# Reading a nanobody interface on a single-strand DNA-binding protein

Our starting design is a 112-residue nanobody that sits against several strands and neighbouring loops of its target, a single-strand DNA-binding protein from Pseudonocardiaceae.

Target: MIGNLKIDQRATFAGLVFLSCEAKREMGSDRQATTKDGQLKWEVQVLGAVRNQFGQLSNEVIKVGIVARQNPAEGIAPFTPCELGDFEVGVMEKTKKNPDGTERIVGVTVWFRATEIVLAAGAAGKAA

Starting nanobody: EVQLVESGGGLVQAGGSLRLSCVASGITIEDRFLAWYRQPPGNERDWVATIGEDWTAYADSVKGRFTVSRDNAKNTLYLQMNSLEPEDTATYYCWDAKYNIWGQGTLVTVSS

Predicted complex (target, then binder):
């Protein structure tokens, strides 16, 4: 099974901007989800401008999981241009069991991960 | 070759106005995410404004005073700066996120 795929974000997007960052919550709880070693999970939204195969531009909101000890978006204003560190996409088949014990594919789950939010080189990491 | 060239900076009295231009060559600016940044003397570059296809966004410190716009026919990005304050003194840069390209900058000095 192939692991997560690296995204060439400069080839994929005509532009990428930060939108929001929220604590990822545990199911049925207001507590922030953590990794096994206690790092906090964050849900970051970015807006990416992409061109389809006909050259038409569309804006896509992308939810990206980041694991960090502190809020990775501290001080970043919405719509600040950014990149994502180690930007990856994962894909997994969804399966269900048949009554006879065999499995069938019922869909695909796609998720995005990154290690950090990267602002333009030499720029401060905060909103003005 | 891709280039961004800023112009329009200068010395202006507080309360005055300037319009900065950023002329692009080697790329088409239409429908891109483009931004203005500024670098105050002795400080890092700060984000000022971003323009997308049908939206604009501004840093709180310039909201209501600055307006970003583009002219696709001239392949040029603009920053209209009104009600200038001494704190707006900086070198101003335009930036293209896709190619991670900066212009050389244009200096704005606002005197009290």
């Amino acid at each position: 099974m192939i692991g997560n795929l690296k995204i060439d974000q400069r080839a994929t997007f005509a532009g990428l901007v930060f939108l929001s960052c929220e604590a990822k919550r545990e199911m049925g709880s207001d507590r922030q989800a953590t990794t096994k070693d206690g790092q906090l999970k964050w849900e970051v939204q970015v807006l990416g401008a992409v061109r389809n195969q006909f050259g038409q531009l569309s804006n896509e909101v992308i939810k990206v999981g980041i694991v960090a000890r502190q809020n990775p978006a501290e001080g970043i204003a919405p719509f600040t241009p950014c990149e994502l560190g180690d930007f990856e996409v994962g894909v997994m088949e969804k399966t269900k069991k048949n009554p006879d014990g065999t499995e069938r594919i019922v869909g695909v789950t796609v998720w995005f991960r990154a290690t950090e939010i990267v602002l333009a080189a030499g720029a401060a990491g905060k909103a003005a | 070759e891709v280039q961004l060239v800023e112009s329009g900076g200068g010395l202006v009295q507080a309360g005055g106005s300037l319009r900065l231009s950023c002329v692009a060559s080697g790329i088409t600016i239409e429908d891109r995410f483009l931004a203005w940044y500024r670098q105050p003397p002795g400080n890092e570059r700060d984000w000022v404004a971003t323009i997308g296809e049908d939206w604009t966004a501004y840093a709180d410190s310039v909201k209501g005073r600055f307006t970003v716009s583009r002219d696709n026919a001239k392949n040029t990005l603009y920053l209209q700066m009104n009600s200038l304050e001494p704190e707006d003194t900086a070198t101003y840069y335009c930036w293209d996120a896709k190619y991670n390209i900066w212009g050389q900058g244009t200096l704005v000095t606002v005197s009290s």

Every structure and binding effect here is computed rather than measured. Numbering is sequential along each chain, with no antibody scheme, and residues belong to the binder unless marked as the target's.

Phe33 in CDR1 lies on a nonpolar patch formed by target Gly15, Leu16, Val17, Leu47 and Ala49. In CDR2, Trp55 covers target Val17, Leu47 and Phe79, while Ala57 rests against that phenylalanine and Thr50 hydrogen-bonds to its backbone. In CDR3, Trp95 meets target Pro81 and Ala120, and Lys98 and Asn100 reach target Arg10 in a helix. Framework Trp47 and Trp102 lean on the target's loops.

Each variant is made from, and compared with, the best design so far, which we call the parent.

## Phe33 to Leu and Ala57 to Ile

Would this variant be a stronger or a weaker candidate for binding the target?

Result: Much weaker, the prediction says. No reliable pose emerges, so we have no new contacts to inspect. Leucine may cover less of the nonpolar patch, or isoleucine may crowd target Phe79, but we cannot separate the two effects.

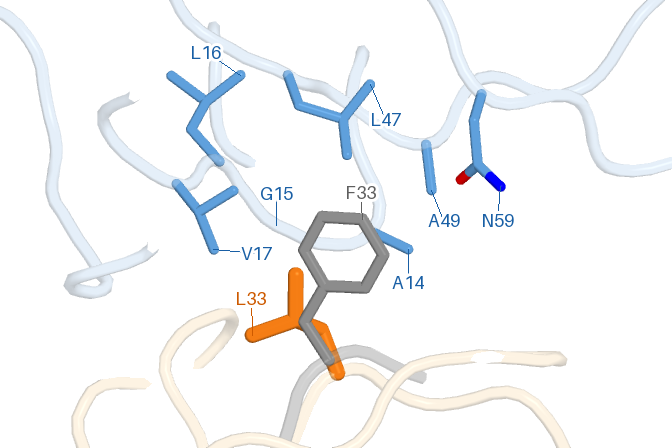
Phe33 to Leu near target Gly15, Leu16 and Val17, with the old side chain gray, the new one orange and target residues blue. In every panel, a dashed line is a polar contact in that particular model; the description keeps to bonds found in a majority of the models.

## Arg32 to Met and Ala35 to Phe

Is this pair of CDR1 mutations worth pursuing?

Result: No, it is predicted to bind far worse. In the parent, Arg32 has no steady partner and Ala35 only grazes target Pro81. The variant cannot be placed with confidence. Perhaps a ring is too large for the alanine's space, though losing the arginine could also matter.

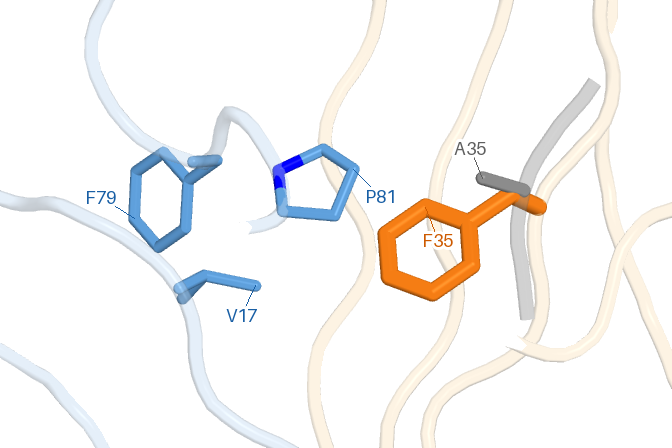
Ala35 to Phe beside target Val17, Phe79 and Pro81.

## Asn100 to Glu

Suppose we drop Asn100 to Glu from the panel. Would we miss a better binder?

Result: Yes, keep it; predicted binding is far better, and it becomes the parent. Asparagine simply rests against target Arg10. Glutamate keeps that contact and adds a salt bridge, which apparently outweighs the like charge of target Glu83 nearby. Elsewhere, Ala35 takes over from Trp47 against target Pro81, and framework Arg38 and Glu44 reach the target's alanine-rich tail.

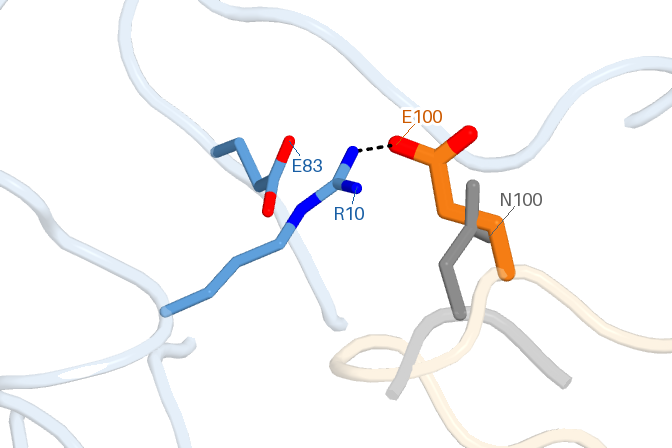
Asn100 to Glu with target Arg10 and Glu83.

## Asp54 to Asn and Glu100 to Arg

Can you tell whether these mutations damage the interface?

Result: They likely benefit it in the model, and both carry forward. Arg100 still lies against target Arg10, despite their like charges, but its salt bridge goes to target Glu83. With both charges on offer, this site seems able to pair with either sign. In CDR2, Asn54 loses the aspartate's hydrogen bond to target Asn59. Neither mutation can claim the gain alone.

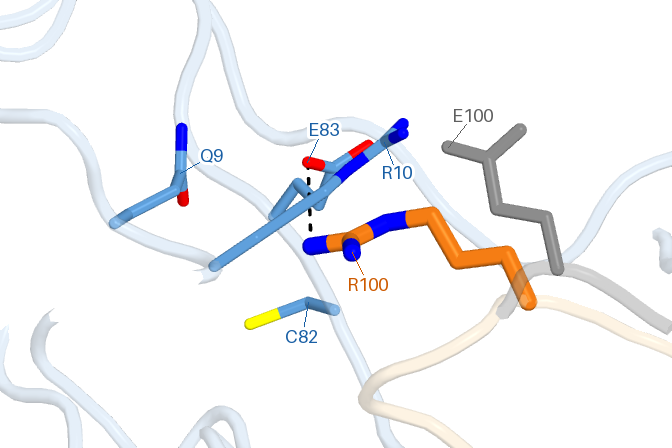
Glu100 to Arg among target Gln9, Arg10, Cys82 and Glu83.

## Asp31 to Arg and Ala57 to Thr

Do these mutations make a stronger or a weaker candidate?

Result: Weaker, by prediction. In this parent, Asp31 of CDR1 forms a salt bridge with target Arg51 and rests on target Leu57. Arginine loses the bridge and hardly reaches the leucine, while Thr57 keeps the contact with target Phe79. The charge reversal is a plausible cause, though it is not isolated.

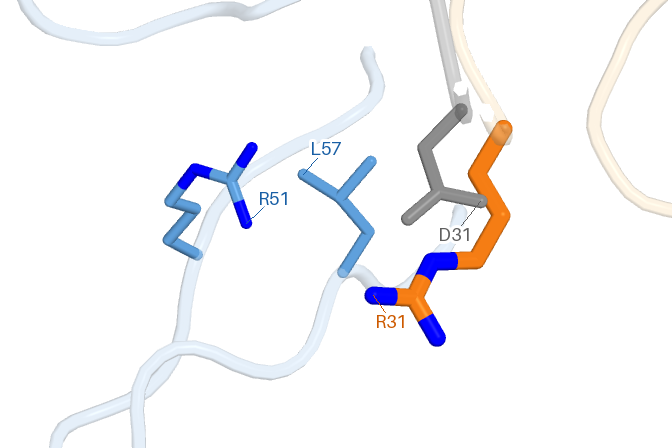
Asp31 to Arg near target Arg51 and Leu57.

## Glu53 to Gln and Ala57 to Val

Is this CDR2 variant worth taking further?

Result: Not for binding, which is predicted to be about unchanged. Position 53 trades contact with target Leu57 for a hydrogen bond to target Asn59, and valine meets target Phe79 as alanine does. A small branched residue seems tolerable at 57, but the parent stays.

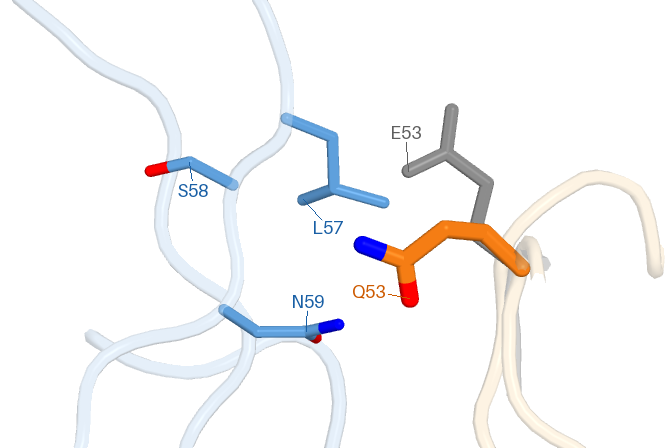
Glu53 to Gln alongside target Leu57, Ser58 and Asn59.

## Phe33 to Arg and Trp55 to Glu

If we set this pair aside, do we overlook a better binder?

Result: No, drop it; predicted binding declines sharply. Two aromatic rings that share target Val17 and Leu47 give way to charged groups, and no dependable pose remains. A likely reason is that burying a charge strips away its water, and a nonpolar surface offers little in return.

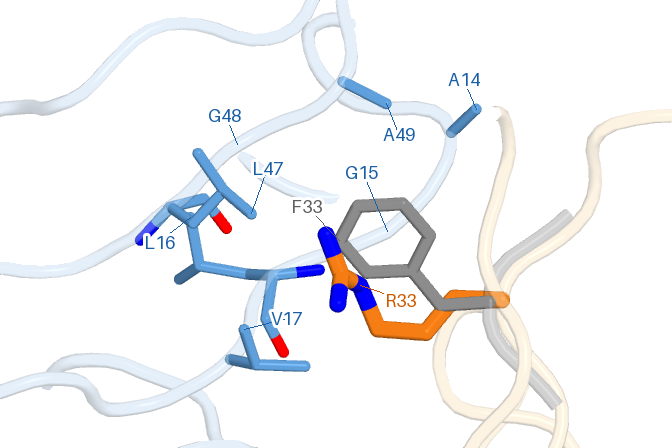
Phe33 to Arg, laid onto the parent's pose, near target Gly15, Val17 and Leu47.

## Trp95 to Ile and Arg100 to Glu

Do these CDR3 mutations harm the interface?

Result: No, binding is expected to hold. Ile95 loses target Pro81 and only skims target Ala120, while Glu100 lies against that alanine without a salt bridge. Framework Tyr37 picks up target Pro81, which may compensate, but the contacts do not fully explain the tolerance. We keep the parent.

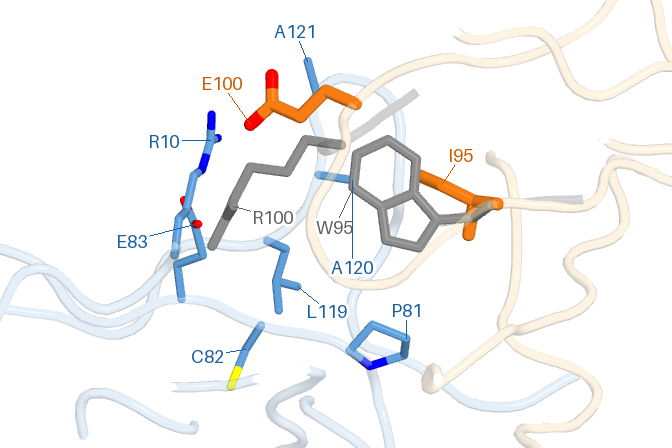
Trp95 to Ile and Arg100 to Glu with target Arg10, Pro81, Glu83 and Ala120.

## Phe33 to Leu and Ala97 to Gln

Would you expect a stronger or a weaker candidate from this pair?

Result: Stronger, the prediction suggests, and this is our new parent. Ala97 in CDR3 scarcely reaches target Pro81, whereas glutamine lies against target Leu16 and hydrogen-bonds to the backbone of target Leu16 and Cys82. An amide suits exposed backbone because it can both donate and accept hydrogen bonds.

Leu33 keeps target Gly15 and Val17, gives up the rest of the patch and gains target Pro81. Asp31 loses its salt bridge. The same leucine fares badly alongside Ile57, so its companion mutation evidently matters.

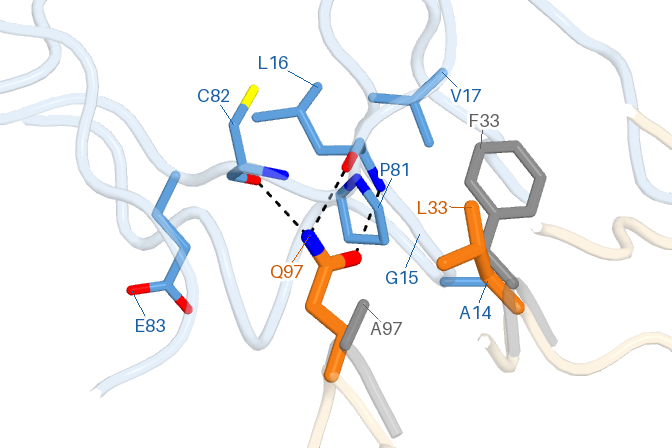
Phe33 to Leu and Ala97 to Gln against target Gly15, Leu16, Val17, Pro81 and Cys82.

## Trp55 to Ala and Ala57 to Lys

Does this CDR2 variant deserve pursuing?

Result: No, its computed binding is far worse, with no trustworthy pose. Alanine removes the ring that covers target Val17, Leu47 and Phe79, and lysine puts a long, charged chain where a methyl group meets that phenylalanine. Either could spoil this nonpolar contact.

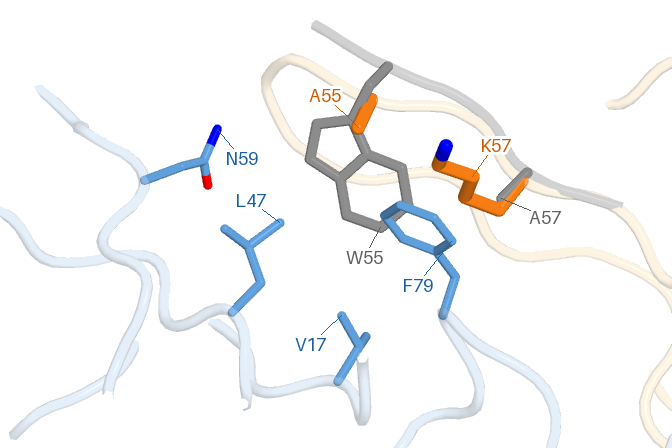
Trp55 to Ala and Ala57 to Lys, laid onto the parent's pose, by target Val17, Leu47 and Phe79.

## Asn54 to Asp

Would leaving out this return to aspartate cost us a better binder?

Result: No, it is predicted to bind about the same, and Asn54 stays. Aspartate turns a glancing contact with target Asn59 back into a hydrogen bond, to little effect. This suggests that Arg100 drives the earlier gain it shares with Asn54, although the parent has since changed.

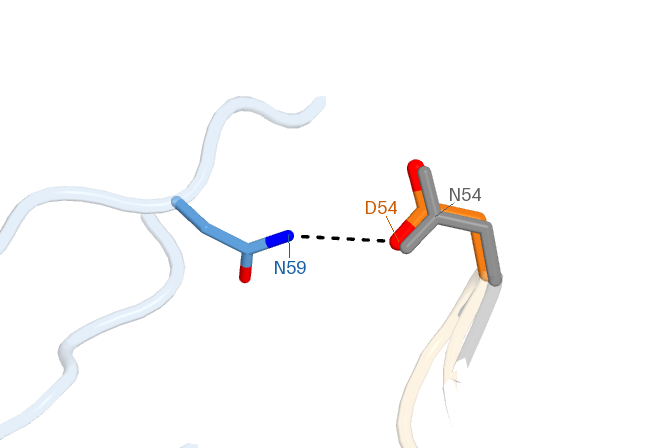
Asn54 to Asp next to target Asn59.

## Asp31 to Lys and Arg100 to Val

Would you say this pair damages the interface?

Result: Yes, modelled binding suffers badly, and the pose becomes uncertain. Valine cannot replace the salt bridge from Arg100 to target Glu83. Lysine reverses the charge of a residue that touches target Leu57, and may be repelled by target Arg51. Both are possible causes.

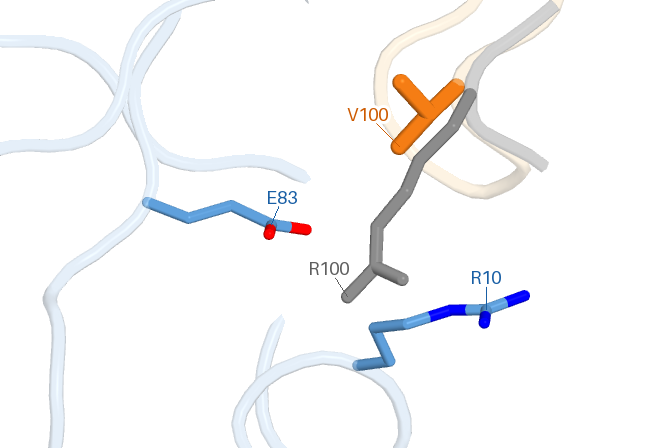
Arg100 to Val, laid onto the parent's pose, with target Arg10 and Glu83.

## Leu33 to Asn and Ala57 to Gly

Is this a stronger or a weaker candidate than its parent?

Result: Weaker, it seems from the model. Asparagine is about leucine's size but polar, and it only brushes the target strand from Gly15 to Val17, where leucine sits snugly. Glycine lacks the methyl group that meets target Phe79. Looser nonpolar packing at either site could account for the decline.

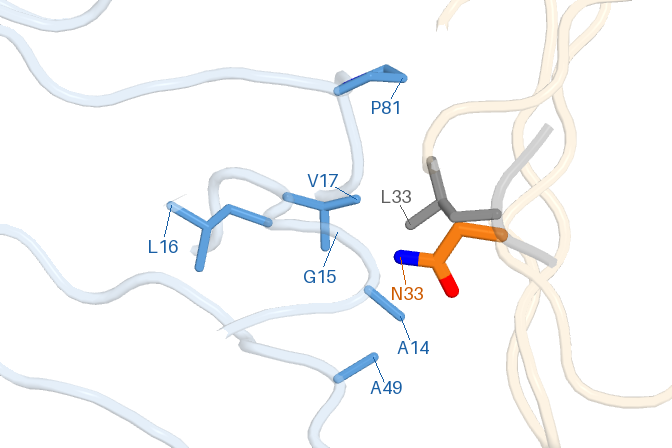
Leu33 to Asn over target Gly15, Leu16, Val17 and Pro81.

## Leu33 to Met and Tyr99 to Leu

Is there reason to pursue these mutations?

Result: Not for binding; the prediction is about level. Methionine keeps target Gly15 and Val17 and exchanges target Pro81 for Leu16, so the strand stays under nonpolar cover. In CDR3, Leu99 gives up only a faint contact with target Arg10, though neighbouring Lys98 loses its hydrogen bond to that residue.

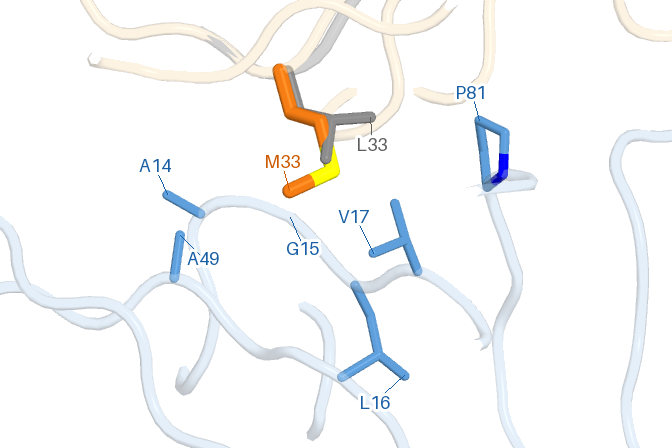
Leu33 to Met over target Gly15, Leu16, Val17 and Pro81.

## Tyr99 to Phe

Say we drop Tyr99 to Phe. Are we missing a better binder?

Result: No, computed binding is about the same. Either ring only grazes target Arg10, so the tyrosine hydroxyl appears to contribute little at this edge of the interface.

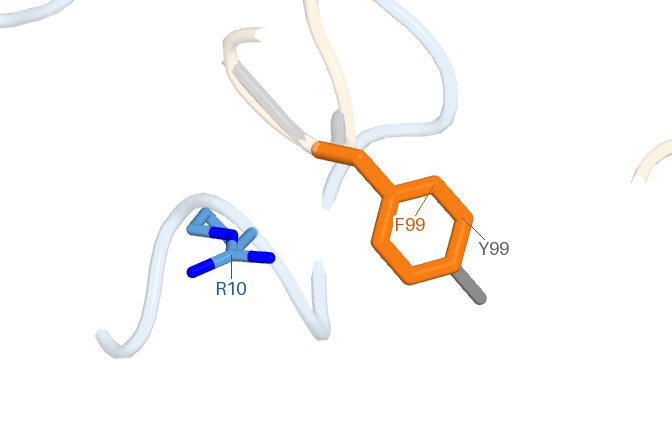
Tyr99 to Phe beside target Arg10.

## Lys98 to Asp

Can you say whether Lys98 to Asp hurts the interface?

Result: It does; binding is expected to suffer. The backbone hydrogen bond between Lys98 and target Arg10 disappears, and aspartate makes only a passing contact with target Ala14. Asp31 and Trp102 also lose contacts, suggesting a shift in how the binder sits. A nearby target arginine does not guarantee that an acid will help.

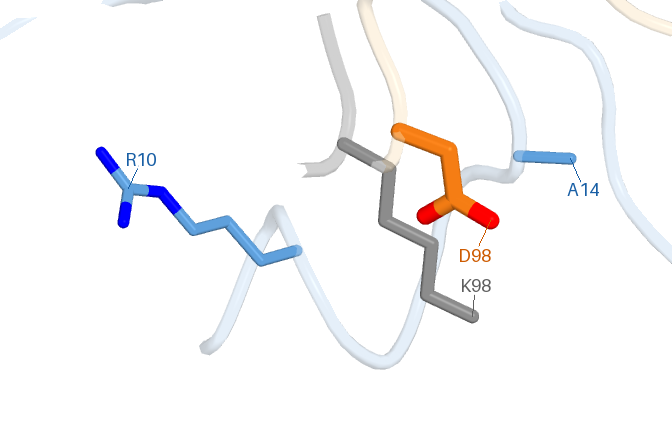
Lys98 to Asp near target Arg10 and Ala14.

## Glu53 to Gly and Trp55 to Leu

Would these mutations give a stronger or a weaker candidate?

Result: Neither; the two designs seem equivalent in the model. Glycine loses this parent's hydrogen bond to target Asn59 and most of its contact with target Leu57. Leu55 lets go of target Leu47 but still covers target Val17 and Phe79, which may be enough. Asp31 also regains its salt bridge to target Arg51, possibly offsetting a loss.

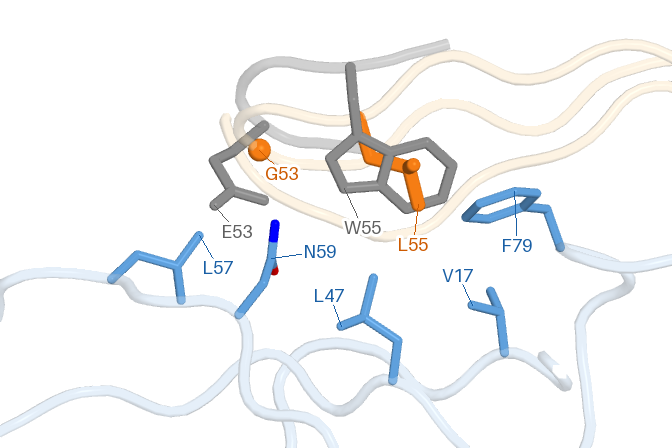
Glu53 to Gly and Trp55 to Leu with target Val17, Leu47, Leu57, Asn59 and Phe79.

## Gln97 to Ile

Is the Gln97 to Ile variant worth pursuing for binding?

Result: No, it is predicted to bind far worse. Isoleucine rests on target Pro81, but its side chain cannot hydrogen-bond to the backbone of target Leu16 and Cys82. Trp47 and Lys98 lose backbone hydrogen bonds too. This single mutation shows that Gln97 matters to the parent, probably through its amide.

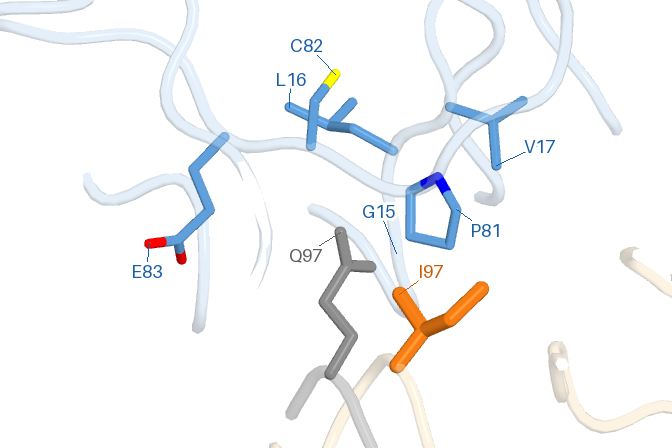
Gln97 to Ile among target Leu16, Pro81 and Cys82.

## Glu53 to Ser

If Glu53 to Ser leaves the panel, does a better binder go with it?

Result: No, predicted binding is about the same. The shorter serine loses the hydrogen bond to target Asn59 and hardly meets target Leu57. As the glutamine and glycine variants also suggest, these contacts seem dispensable.

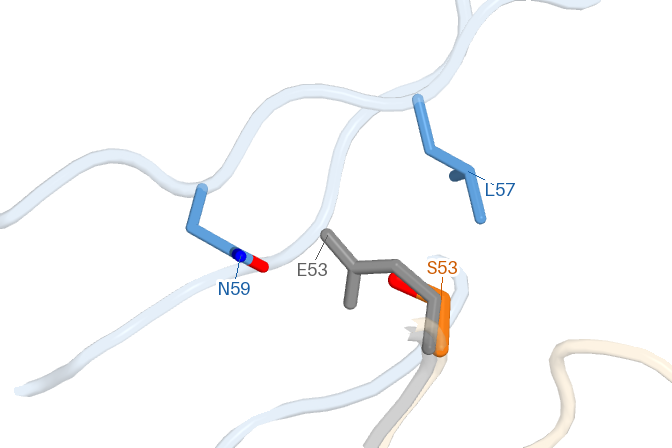
Glu53 to Ser near target Leu57 and Asn59.

## What does this target want from a binder?

The best design carries Phe33 to Leu, Asp54 to Asn, Ala97 to Gln and Asn100 to Arg. It is predicted to bind far better than the start, with a confidently modelled interface.

Final nanobody: EVQLVESGGGLVQAGGSLRLSCVASGITIEDRLLAWYRQPPGNERDWVATIGENWTAYADSVKGRFTVSRDNAKNTLYLQMNSLEPEDTATYYCWDQKYRIWGQGTLVTVSS

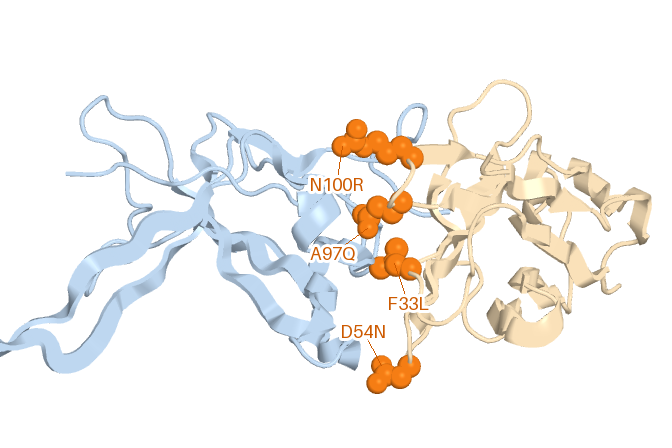
The whole final complex, with the target pale blue, the binder pale orange and side chains that differ from the start as orange spheres.

The predictions favor nonpolar cover over target Gly15, Val17 and Phe79. Phenylalanine, leucine or methionine can serve at binder position 33, depending on the other mutations, as can tryptophan or leucine at 55, and alanine or valine at 57. Around this core, Thr50 bonds to the backbone of target Phe79, and framework Arg45 and Trp47 pair backbone to backbone with the target's tail, though no variant tests those three positions.

In CDR3, the predictions favor glutamine at 97 to reach the target's backbone, lysine over aspartate at 98, and a charged residue at 100, within reach of target Arg10 or Glu83. Positions 53, 54 and 99 appear forgiving.

The clearest things to avoid are isoleucine at 97 and aspartate at 98, each tested alone. With less certainty, the paired mutations argue against polar or charged residues at 33, a tiny or charged one at 55, a positive charge at 31, valine at 100, glycine at 57, and bulky side chains at 35 or 57.